Ranking antibody variants against the ribonuclease VapC

The target was VapC, a bacterial ribonuclease that serves as the toxin in toxin-antitoxin pairs. The site lay mostly on helices and loops, where a patch of aromatic and leucine side chains adjoined an acidic stretch.

Target sequence: MIVVDSSVWIDYFTGKNSPGVEKLDSLLGEELLAIGDLILVEVLQGFRADKDFRQARKLLLSLTVVNMLDTTIALKSAANFRTLRKKGITVRKTIDAIIATYCIENKITLLHSDKDFHPFHKYLKLKSAVAGT

The binder was an antibody Fv, made of the variable domains of a heavy chain (HC) and a light chain (LC).

Starting design: VH: QITLKESGPTLVKPTQTLTLTCTFSGFVNNFPWMEASWIRQPPGKALEWLASINQGGIQTNNPSLKSRLTVTKDTSKNQVVLTMTNMDPVDTATYYCARVRIVARGGWFFSVWGQGTLVTVSS VL: DIQMTQSPSSLSTSVGDRVTITCRASQGISDYLAWYQQKPGKAPKLLIYAASRLHSGVASRFSGSGSGTDFTFTISSLQPEDVATYFCQQSYGGLSTFGQGTKLEIK

Here is the predicted structure of the unmutated complex.
């Protein structure tokens, strides 16, 4: 199972033919894809037209939906944030730490095109799907 | 790996309407996101692309077949359906459904094919 | 309407030989070209997309090159299981057309 980050979903819904979208398209026939509840918020809040919102909601809810935040993940996310800070790395968004921590703890690969996840891959064993060929 | 299978009649009389169903299996939660096409091959001849349907249900048809083609997508059944009107003996062919992939550099192509179904049009 | 012309229409050669098949487009199609293998009685199988990119799980003896109007498909060392008909497919401009095919046989 692979969780897809909002960076890739946003490129998909805006019609960008990015390497992340190409990887997403190849995985549709090869893997179970999942979206986190927090990622749903990030993606769906960006739609202005009700018609487009309803279409996107229907498509995203057809995937496996996972609840990313609970007390266990919250505590581990805070610990991971502190670990990276001790290495001189400032995590810019709390939500990225939660997403990364959920994937790490559940041994789930994350597909993303956001450089902010790199420290989690490098230091905390986040499995990343490589965008592109 | 996702798999595709065509089903429908194998014999159709001239002027009748052909309806073929493509059923997707494996990773079916992902089906609403998938694009599909219908391709045919007359016996011993080249492949001919008929029509495609995108993830949103928008159809693109081969212009040489005009308005004879309708493609629909039923996400509740994981099916893509081809309807082709006014069948003629020249339409005798093996009919394939295929999953379409699109790449930023290099266009679109047919990554997974069904086994095909032969449709004979004769009186 | 973009026409694809394959050459040769048929080819007979020996195991271990290098095989070359070409496709020519009636107008420029950039690298919007794919190659398929079709064995008798079977559905086509994707080998190469974007003119030169090998599809996942395809043997490395298969390769493609070219851009614009002239494209080449190569089998570096022919194997017995490579007996098939080979097709090119273009997708430039939102429509798709196939070449007429090249039948490959072993002597």
């Amino acid at each position: 199972m692979i969780v897809v980050d909002s960076s890739v979903w946003i490129d998909y819904f805006t019609g960008k033919n990015s390497p992340g979208v190409e990887k997403l398209d190849s995985l549709l026939g090869e893997e179970l894809l999942a979206i986190g509840d927090l990622i749903l918020v990030e993606v769906l809040q960006g739609f202005r037209a009700d018609k487009d919102f309803r279409q996107a909601r229907k498509l995203l809810l057809s995937l496996t939906v996972v609840n990313m935040l609970d007390t266990t993940i919250a505590l581990k996310s805070a610990a991971n944030f502190r670990t990276l800070r001790k290495k001189g790395i400032t995590v810019r968004k709390t939500i990225d730490a939660i997403i990364a921590t959920y994937c790490i703890e559940n041994k789930i690969t994350l597909l993303h095109s956001d450089k902010d996840f790199h420290p989690f891959h490098k230091y905390l064993k986040l499995k990343s799907a490589v965008a592109g060929t | 790996q996702i798999t595709l299978k065509e089903s429908g009649p194998t014999l159709v009389k001239p002027t009748q309407t052909l309806t073929l169903t493509c059923t997707f299996s494996g990773f079916v939660n992902n089906f609403p996101w998938m694009e599909a096409s219908w391709i045919r091959q007359p016996p011993g001849k080249a492949l001919e692309w008929l029509a495609s349907i995108n993830q949103g249900g928008i159809q693109t048809n081969n212009p040489s077949l005009k308005s004879r083609l309708t493609v629909t997508k039923d996400t509740s059944k994981n099916q893509v359906v081809l309807t082709m009107t006014n069948m003629d003996p020249v339409d005798t062919a093996t009919y394939y459904c295929a999953r379409v992939r699109i790449v930023a550099r290099g266009g679109w192509f047919f990554s997974v094919w069904g086994q095909g179904t032969l449709v004979t049009v004769s009186s | 309407d973009i026409q694809m012309t394959q050459s040769p229409s048929s080819l007979s050669t020996s195991v271990g030989d290098r095989v070359t098949i070409t496709c020519r487009a009636s107008q420029g199609i950039s690298d919007y070209l794919a190659w398929y293998q079709q064995k008798p009685g079977k559905a086509p199988k994707l080998l190469i997309y974007a003119a030169s990119r090998l599809h996942s799980g395809v043997a490395s003896r298969f390769s493609g090159s070219g851009s614009g109007t002239d494209f080449t498909f190569t089998i570096s060392s022919l194997q017995p299981e490579d007996v098939a008909t080979y097709f090119c497919q273009q997708s430039y401009g939102g429509l798709s057309t196939f070449g007429q095919g090249t039948k490959l046989e072993i002597k």

All structures and binding outcomes here were predicted by a model, and none was measured. Numbering is sequential along each chain and follows no antibody scheme. Binder residues carry HC or LC, and each mutant was built on and compared with the reference, the best design up to that point.

In the starting model, CDR-H1 set HC W33 into the hydrophobic patch and ran along target residues L28 to L32. In CDR-H2, HC Q55 hydrogen-bonded to target Y12. HC R99 and HC R101 in CDR-H3 formed salt bridges with target D25, as LC R53 did with target E22.

The first mutant, HC N30->F in CDR-H1, ranked worse than the start. The asparagine had hydrogen-bonded to the backbone of target L28 and E31, whereas the phenylalanine mutant could not be placed reliably. A bulky ring may not have fitted so close to the target backbone, although that remained a guess without a trustworthy structure.

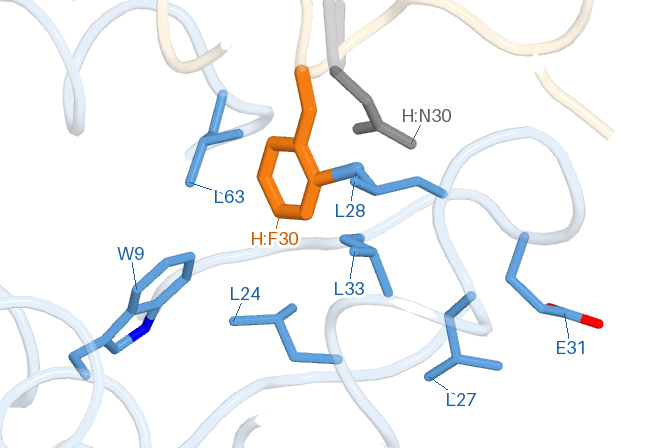
HC N30->F near target L28, E31 and L33, with the old side chain in gray, the new one in orange and target residues in blue. Here and below, any dashes link polar atoms that lie close in one sampled model; the text counts only contacts that most of the models share.

With HC V100->I in CDR-H3, predicted affinity fell. The valine had only grazed target D25, and the mutant's position on the target was uncertain, so the contacts did not explain the loss. The starting design remained the reference.

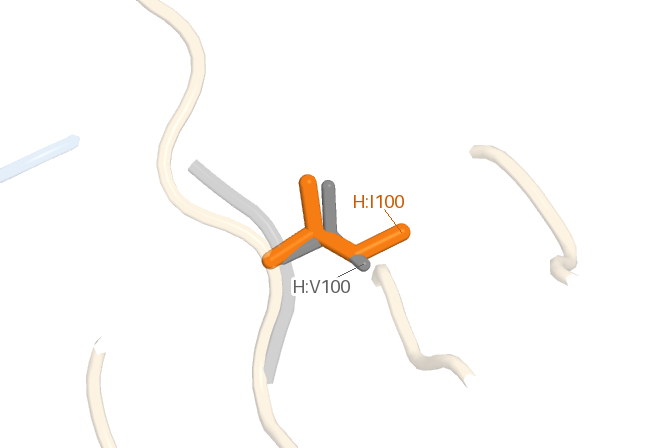
HC V100->I laid onto the earlier design's pose, with no target residue close enough to be drawn.

HC E35->R in CDR-H1 was computed to be favorable. The glutamate had made no lasting contact, while the arginine formed a salt bridge with target D25. Replacing a negative charge with a positive one probably suited this acidic surface. Nearby, HC V28 took over from HC I2 in hydrogen-bonding to the backbone of target G29. This mutant became the reference.

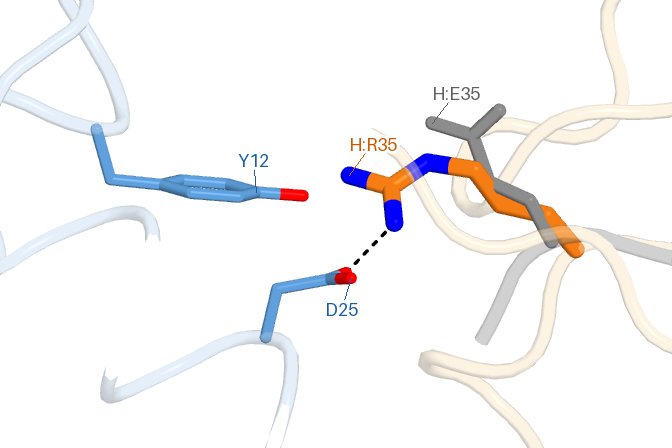
HC E35->R with target Y12 and D25.

HC A104->K in CDR-H3 left the ranking about where it was. The lysine still lay against target N17, but the backbone hydrogen bond to that residue disappeared. Its charge found no acidic partner, which may be why it added nothing, and the change was not kept.

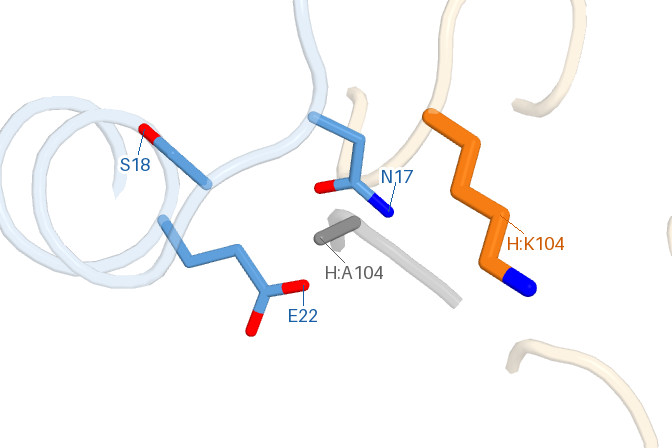
HC A104->K with target N17, S18 and E22.

The mutant carrying HC W33->F in CDR-H1 ranked far better and became the reference. Tryptophan had sat among target W9, Y12, L28, L59, L60 and L63, hydrogen-bonding to target S62 and the L59 backbone. Phenylalanine gave up those bonds but retained most of the hydrophobic neighbors, and HC R99 gained contact with target L28. The smaller ring presumably fitted the patch more comfortably, and good nonpolar fit can outweigh hydrogen bonds.

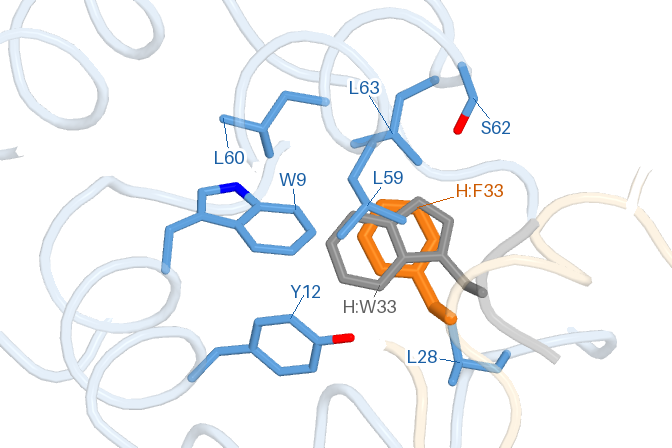
HC W33->F among target W9, Y12, L28, L59, L60, S62 and L63.

When HC P32->A and HC M34->I were made together in CDR-H1, the modelled interaction got weaker. Proline and alanine both skimmed target L59 and S62, and methionine and isoleucine both rested on target L28, so the contacts offered no explanation. Losing proline's rigidity may have loosened the loop, but the pairing could not assign blame. The reference stood.

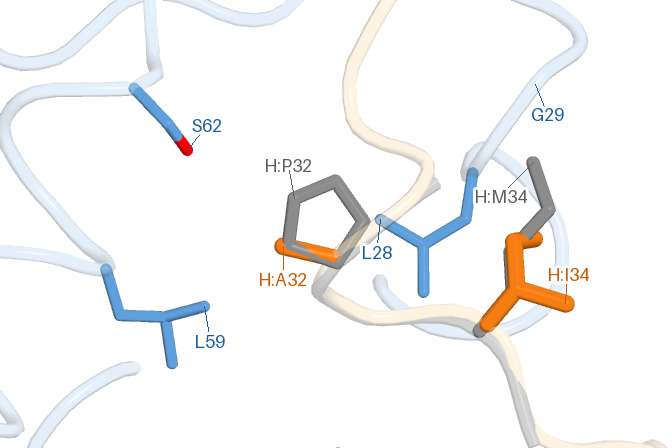
HC P32->A and HC M34->I with target L28, G29, L59 and S62.

Combining HC N30->G in CDR-H1 with HC G56->F in CDR-H2 raised predicted affinity. The asparagine had by then been lying against target L28 and L33, and the glycine made only faint contact with target S62 and L63. At HC position 56, where glycine had hardly reached the target, the new ring met target F13 and L59. Wider coverage of the hydrophobic patch was a plausible cause, as was a freer CDR-H1 backbone. Both changes were carried forward without their effects being separated.

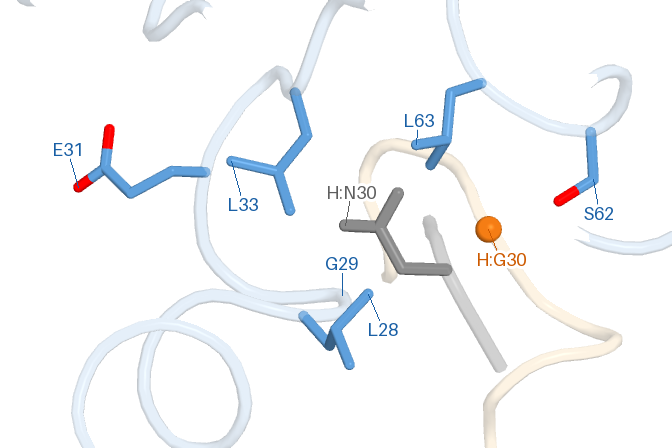
HC N30->G with target L28, L33, S62 and L63.

HC P32->A with HC Q55->E ranked about level with the new reference, and neither was kept. Alanine loosened the proline's contact with target S62. In CDR-H2, glutamate preserved the glutamine's hydrogen bond to target Y12 and its contact with target L59, probably because the two side chains share a shape and can both accept hydrogen bonds.

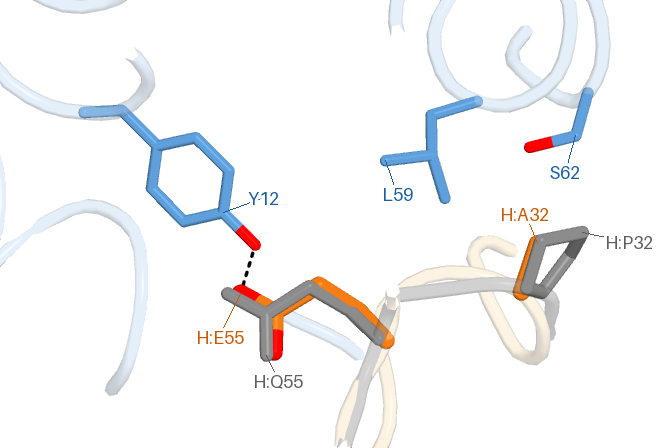
HC P32->A and HC Q55->E with target Y12, L59 and S62.

A mutant pairing HC F33->W with HC I102->Q in CDR-H3 was expected to be a weaker binder. Tryptophan recovered its hydrogen bonds to target L59 and S62 and also reached target F13, while glutamine lost the backbone hydrogen bond that HC I102 had made to target D25. The result agreed with the earlier preference for phenylalanine, though either change could have contributed. Both were dropped.

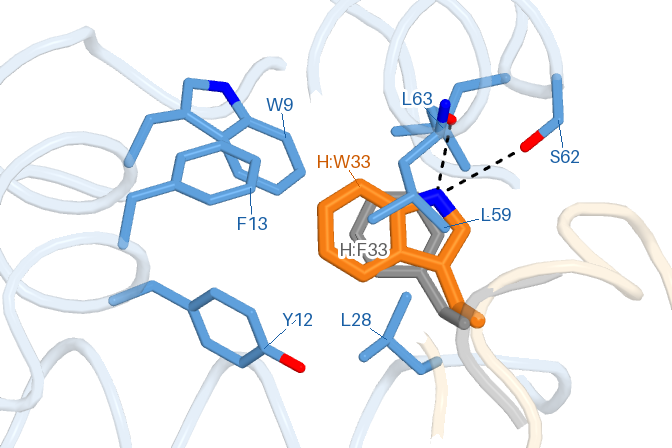
HC F33->W among target W9, Y12, F13, L59 and S62.

HC N29->S in CDR-H1, made alongside HC G106->A in CDR-H3, was computed to be unfavorable. The asparagine had hydrogen-bonded to target T64 and the backbone of target L33, both in strands, and the shorter serine only brushed that surface. HC position 106 had no persistent contact before or after. The lost bonds seemed the likelier cause, but an effect on CDR-H3 shape could not be excluded. The reference was retained.

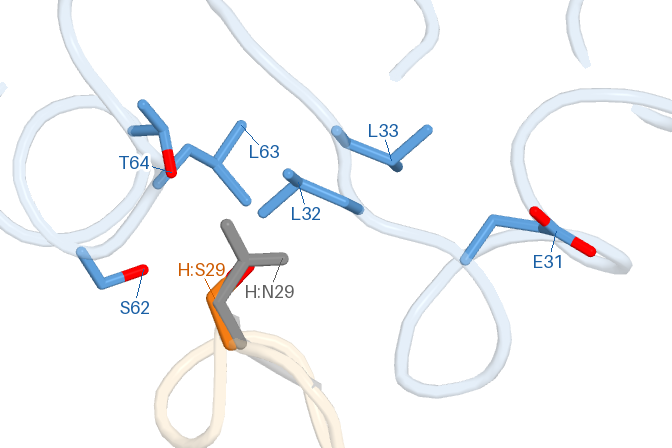
HC N29->S with target L32, L33, L63 and T64.

HC V103->T in CDR-H3 made little difference to predicted affinity and was not adopted. Valine and the similarly shaped threonine both stayed at the fringe of target E22. The adjacent HC A104 gained contact with target S18 and E22, without evident benefit.

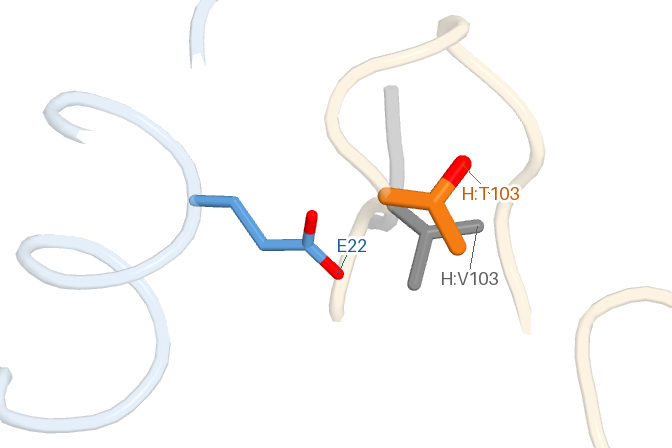
HC V103->T beside target E22.

With HC M34->I and HC V103->T together, the modelled interaction got stronger, and this mutant became the reference. Neither position made more than glancing contact before or after. Elsewhere in CDR-H1, HC F27 came against target L28, HC V28 against target E30, and HC N29 traded target L63 for L32. Because threonine alone had been neutral, the isoleucine appeared to make the difference, perhaps by reseating its loop. Any benefit may have depended on context, since it had ranked worse when paired with HC P32->A in an earlier reference.

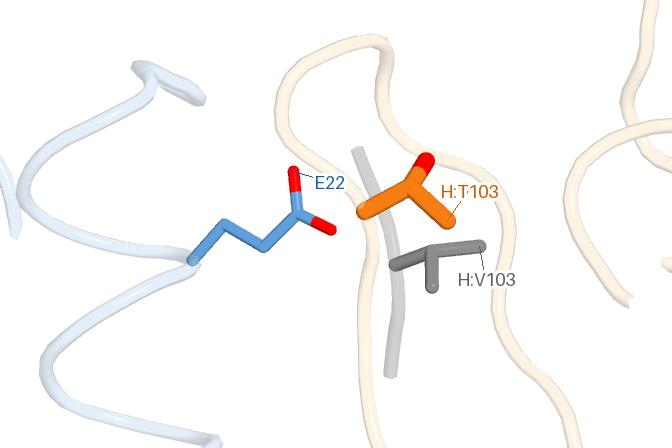
HC V103->T in the double mutant, with target E22.

The pair HC F56->L and HC A104->G ranked worse and was discarded. Leucine stayed against target Q55 and gained a backbone hydrogen bond there, but lost the ring's contacts with target F13 and L59. Next door, HC Q55 lost its bond to target Y12. Glycine made backbone hydrogen bonds to target S18 and E22 but gave up alanine's packing against them and target P19. Each change removed nonpolar contact, so either might have been responsible.

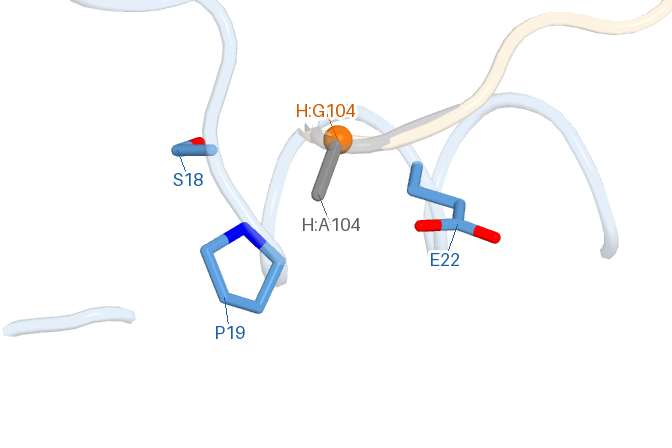
HC A104->G with target S18, P19 and E22.

HC V28->A in CDR-H1 was computed to be roughly neutral, so valine stayed. Alanine lost touch with target E30 but still met target G29, E31 and L32. The main-chain hydrogen bond to target G29 survived, suggesting that backbone placement mattered more here than side-chain size.

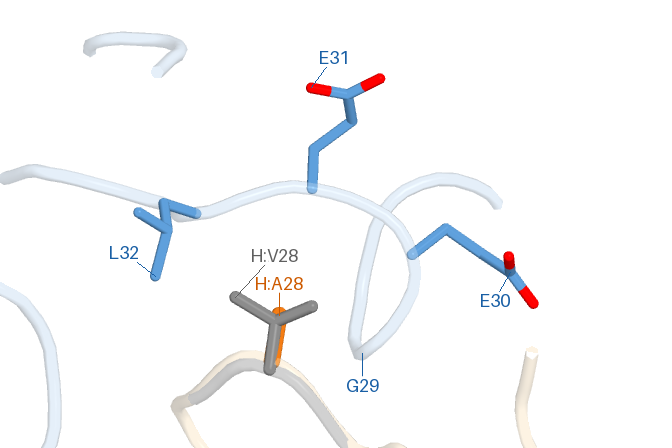
HC V28->A with target G29, E30, E31 and L32.

After HC A104->R, predicted affinity was essentially unchanged, and alanine was retained. Arginine kept the contacts with target S18 and P19 and the backbone hydrogen bond to target E22. Like lysine before it, it formed no salt bridge, so mere nearness to an acid was apparently not enough.

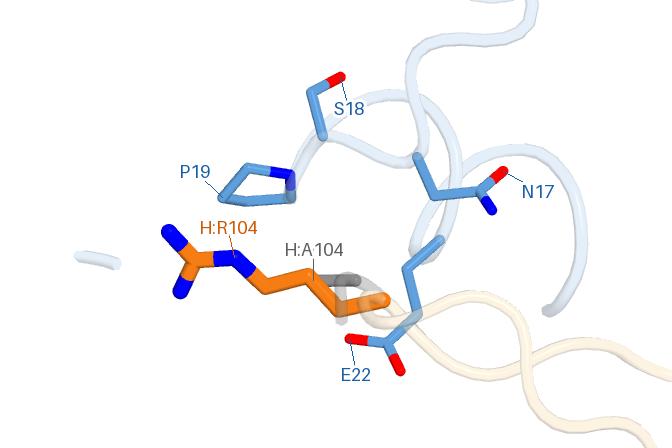
HC A104->R with target N17, S18, P19 and E22.

HC N29->V was expected to give a weaker binder and was not kept. Valine lost the hydrogen bonds to target L33 and T64 and scarcely reached target G29 and L32, while HC F27 slipped off target L28. Together with the serine mutant, this suggested that the position needed both the reach and the polar amide of asparagine.

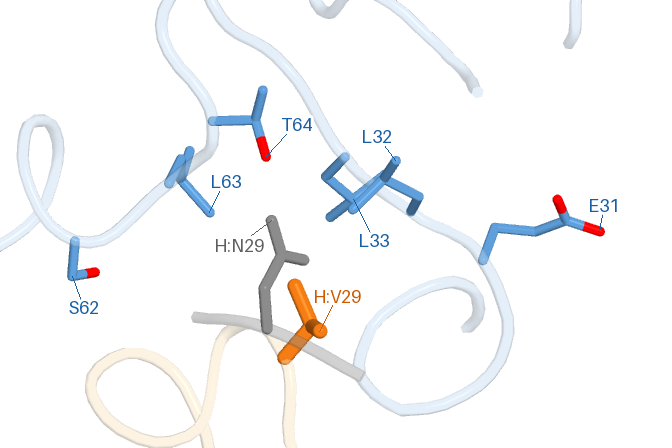
HC N29->V with target L32, L33, L63 and T64.

The best design overall carried HC N30->G, HC W33->F, HC M34->I, HC E35->R, HC G56->F and HC V103->T, with the LC unchanged. It ranked far better than the start, and its interface was predicted with confidence.

Final design: VH: QITLKESGPTLVKPTQTLTLTCTFSGFVNGFPFIRASWIRQPPGKALEWLASINQFGIQTNNPSLKSRLTVTKDTSKNQVVLTMTNMDPVDTATYYCARVRITARGGWFFSVWGQGTLVTVSS VL: DIQMTQSPSSLSTSVGDRVTITCRASQGISDYLAWYQQKPGKAPKLLIYAASRLHSGVASRFSGSGSGTDFTFTISSLQPEDVATYFCQQSYGGLSTFGQGTKLEIK

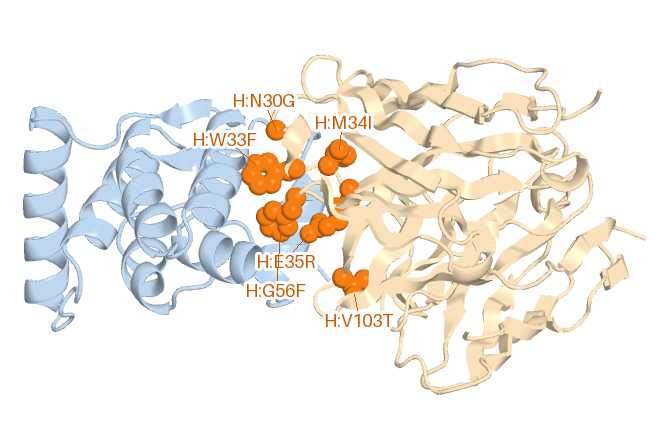
The whole final complex, with the target in pale blue, the binder in pale orange and side chains that differ from the start as orange spheres.

Against this target, the predictions favored phenylalanine at HC 33, seated among target W9, Y12 and the surrounding leucines. They were also consistent with a ring at HC 56 over target F13 and L59, although that position was only ever changed in pairs. Along the adjoining loop and strands, they favored asparagine at HC 29 and a backbone hydrogen bond from HC 28, where valine or alanine served. Glycine at HC 30 and isoleucine at HC 34 were supported only in combinations.

On the acidic stretch, the final model paired HC R101 with target D25, HC R99 with target E30 and LC R53 with target E22. Arginine was preferred to glutamate at HC 35, although its salt bridge did not persist in the final model, and positive charge at HC 104 brought no predicted gain. The predictions argued against tryptophan at HC 33, a bulky ring at HC 30, isoleucine at HC 100 and giving up the amide at HC 29.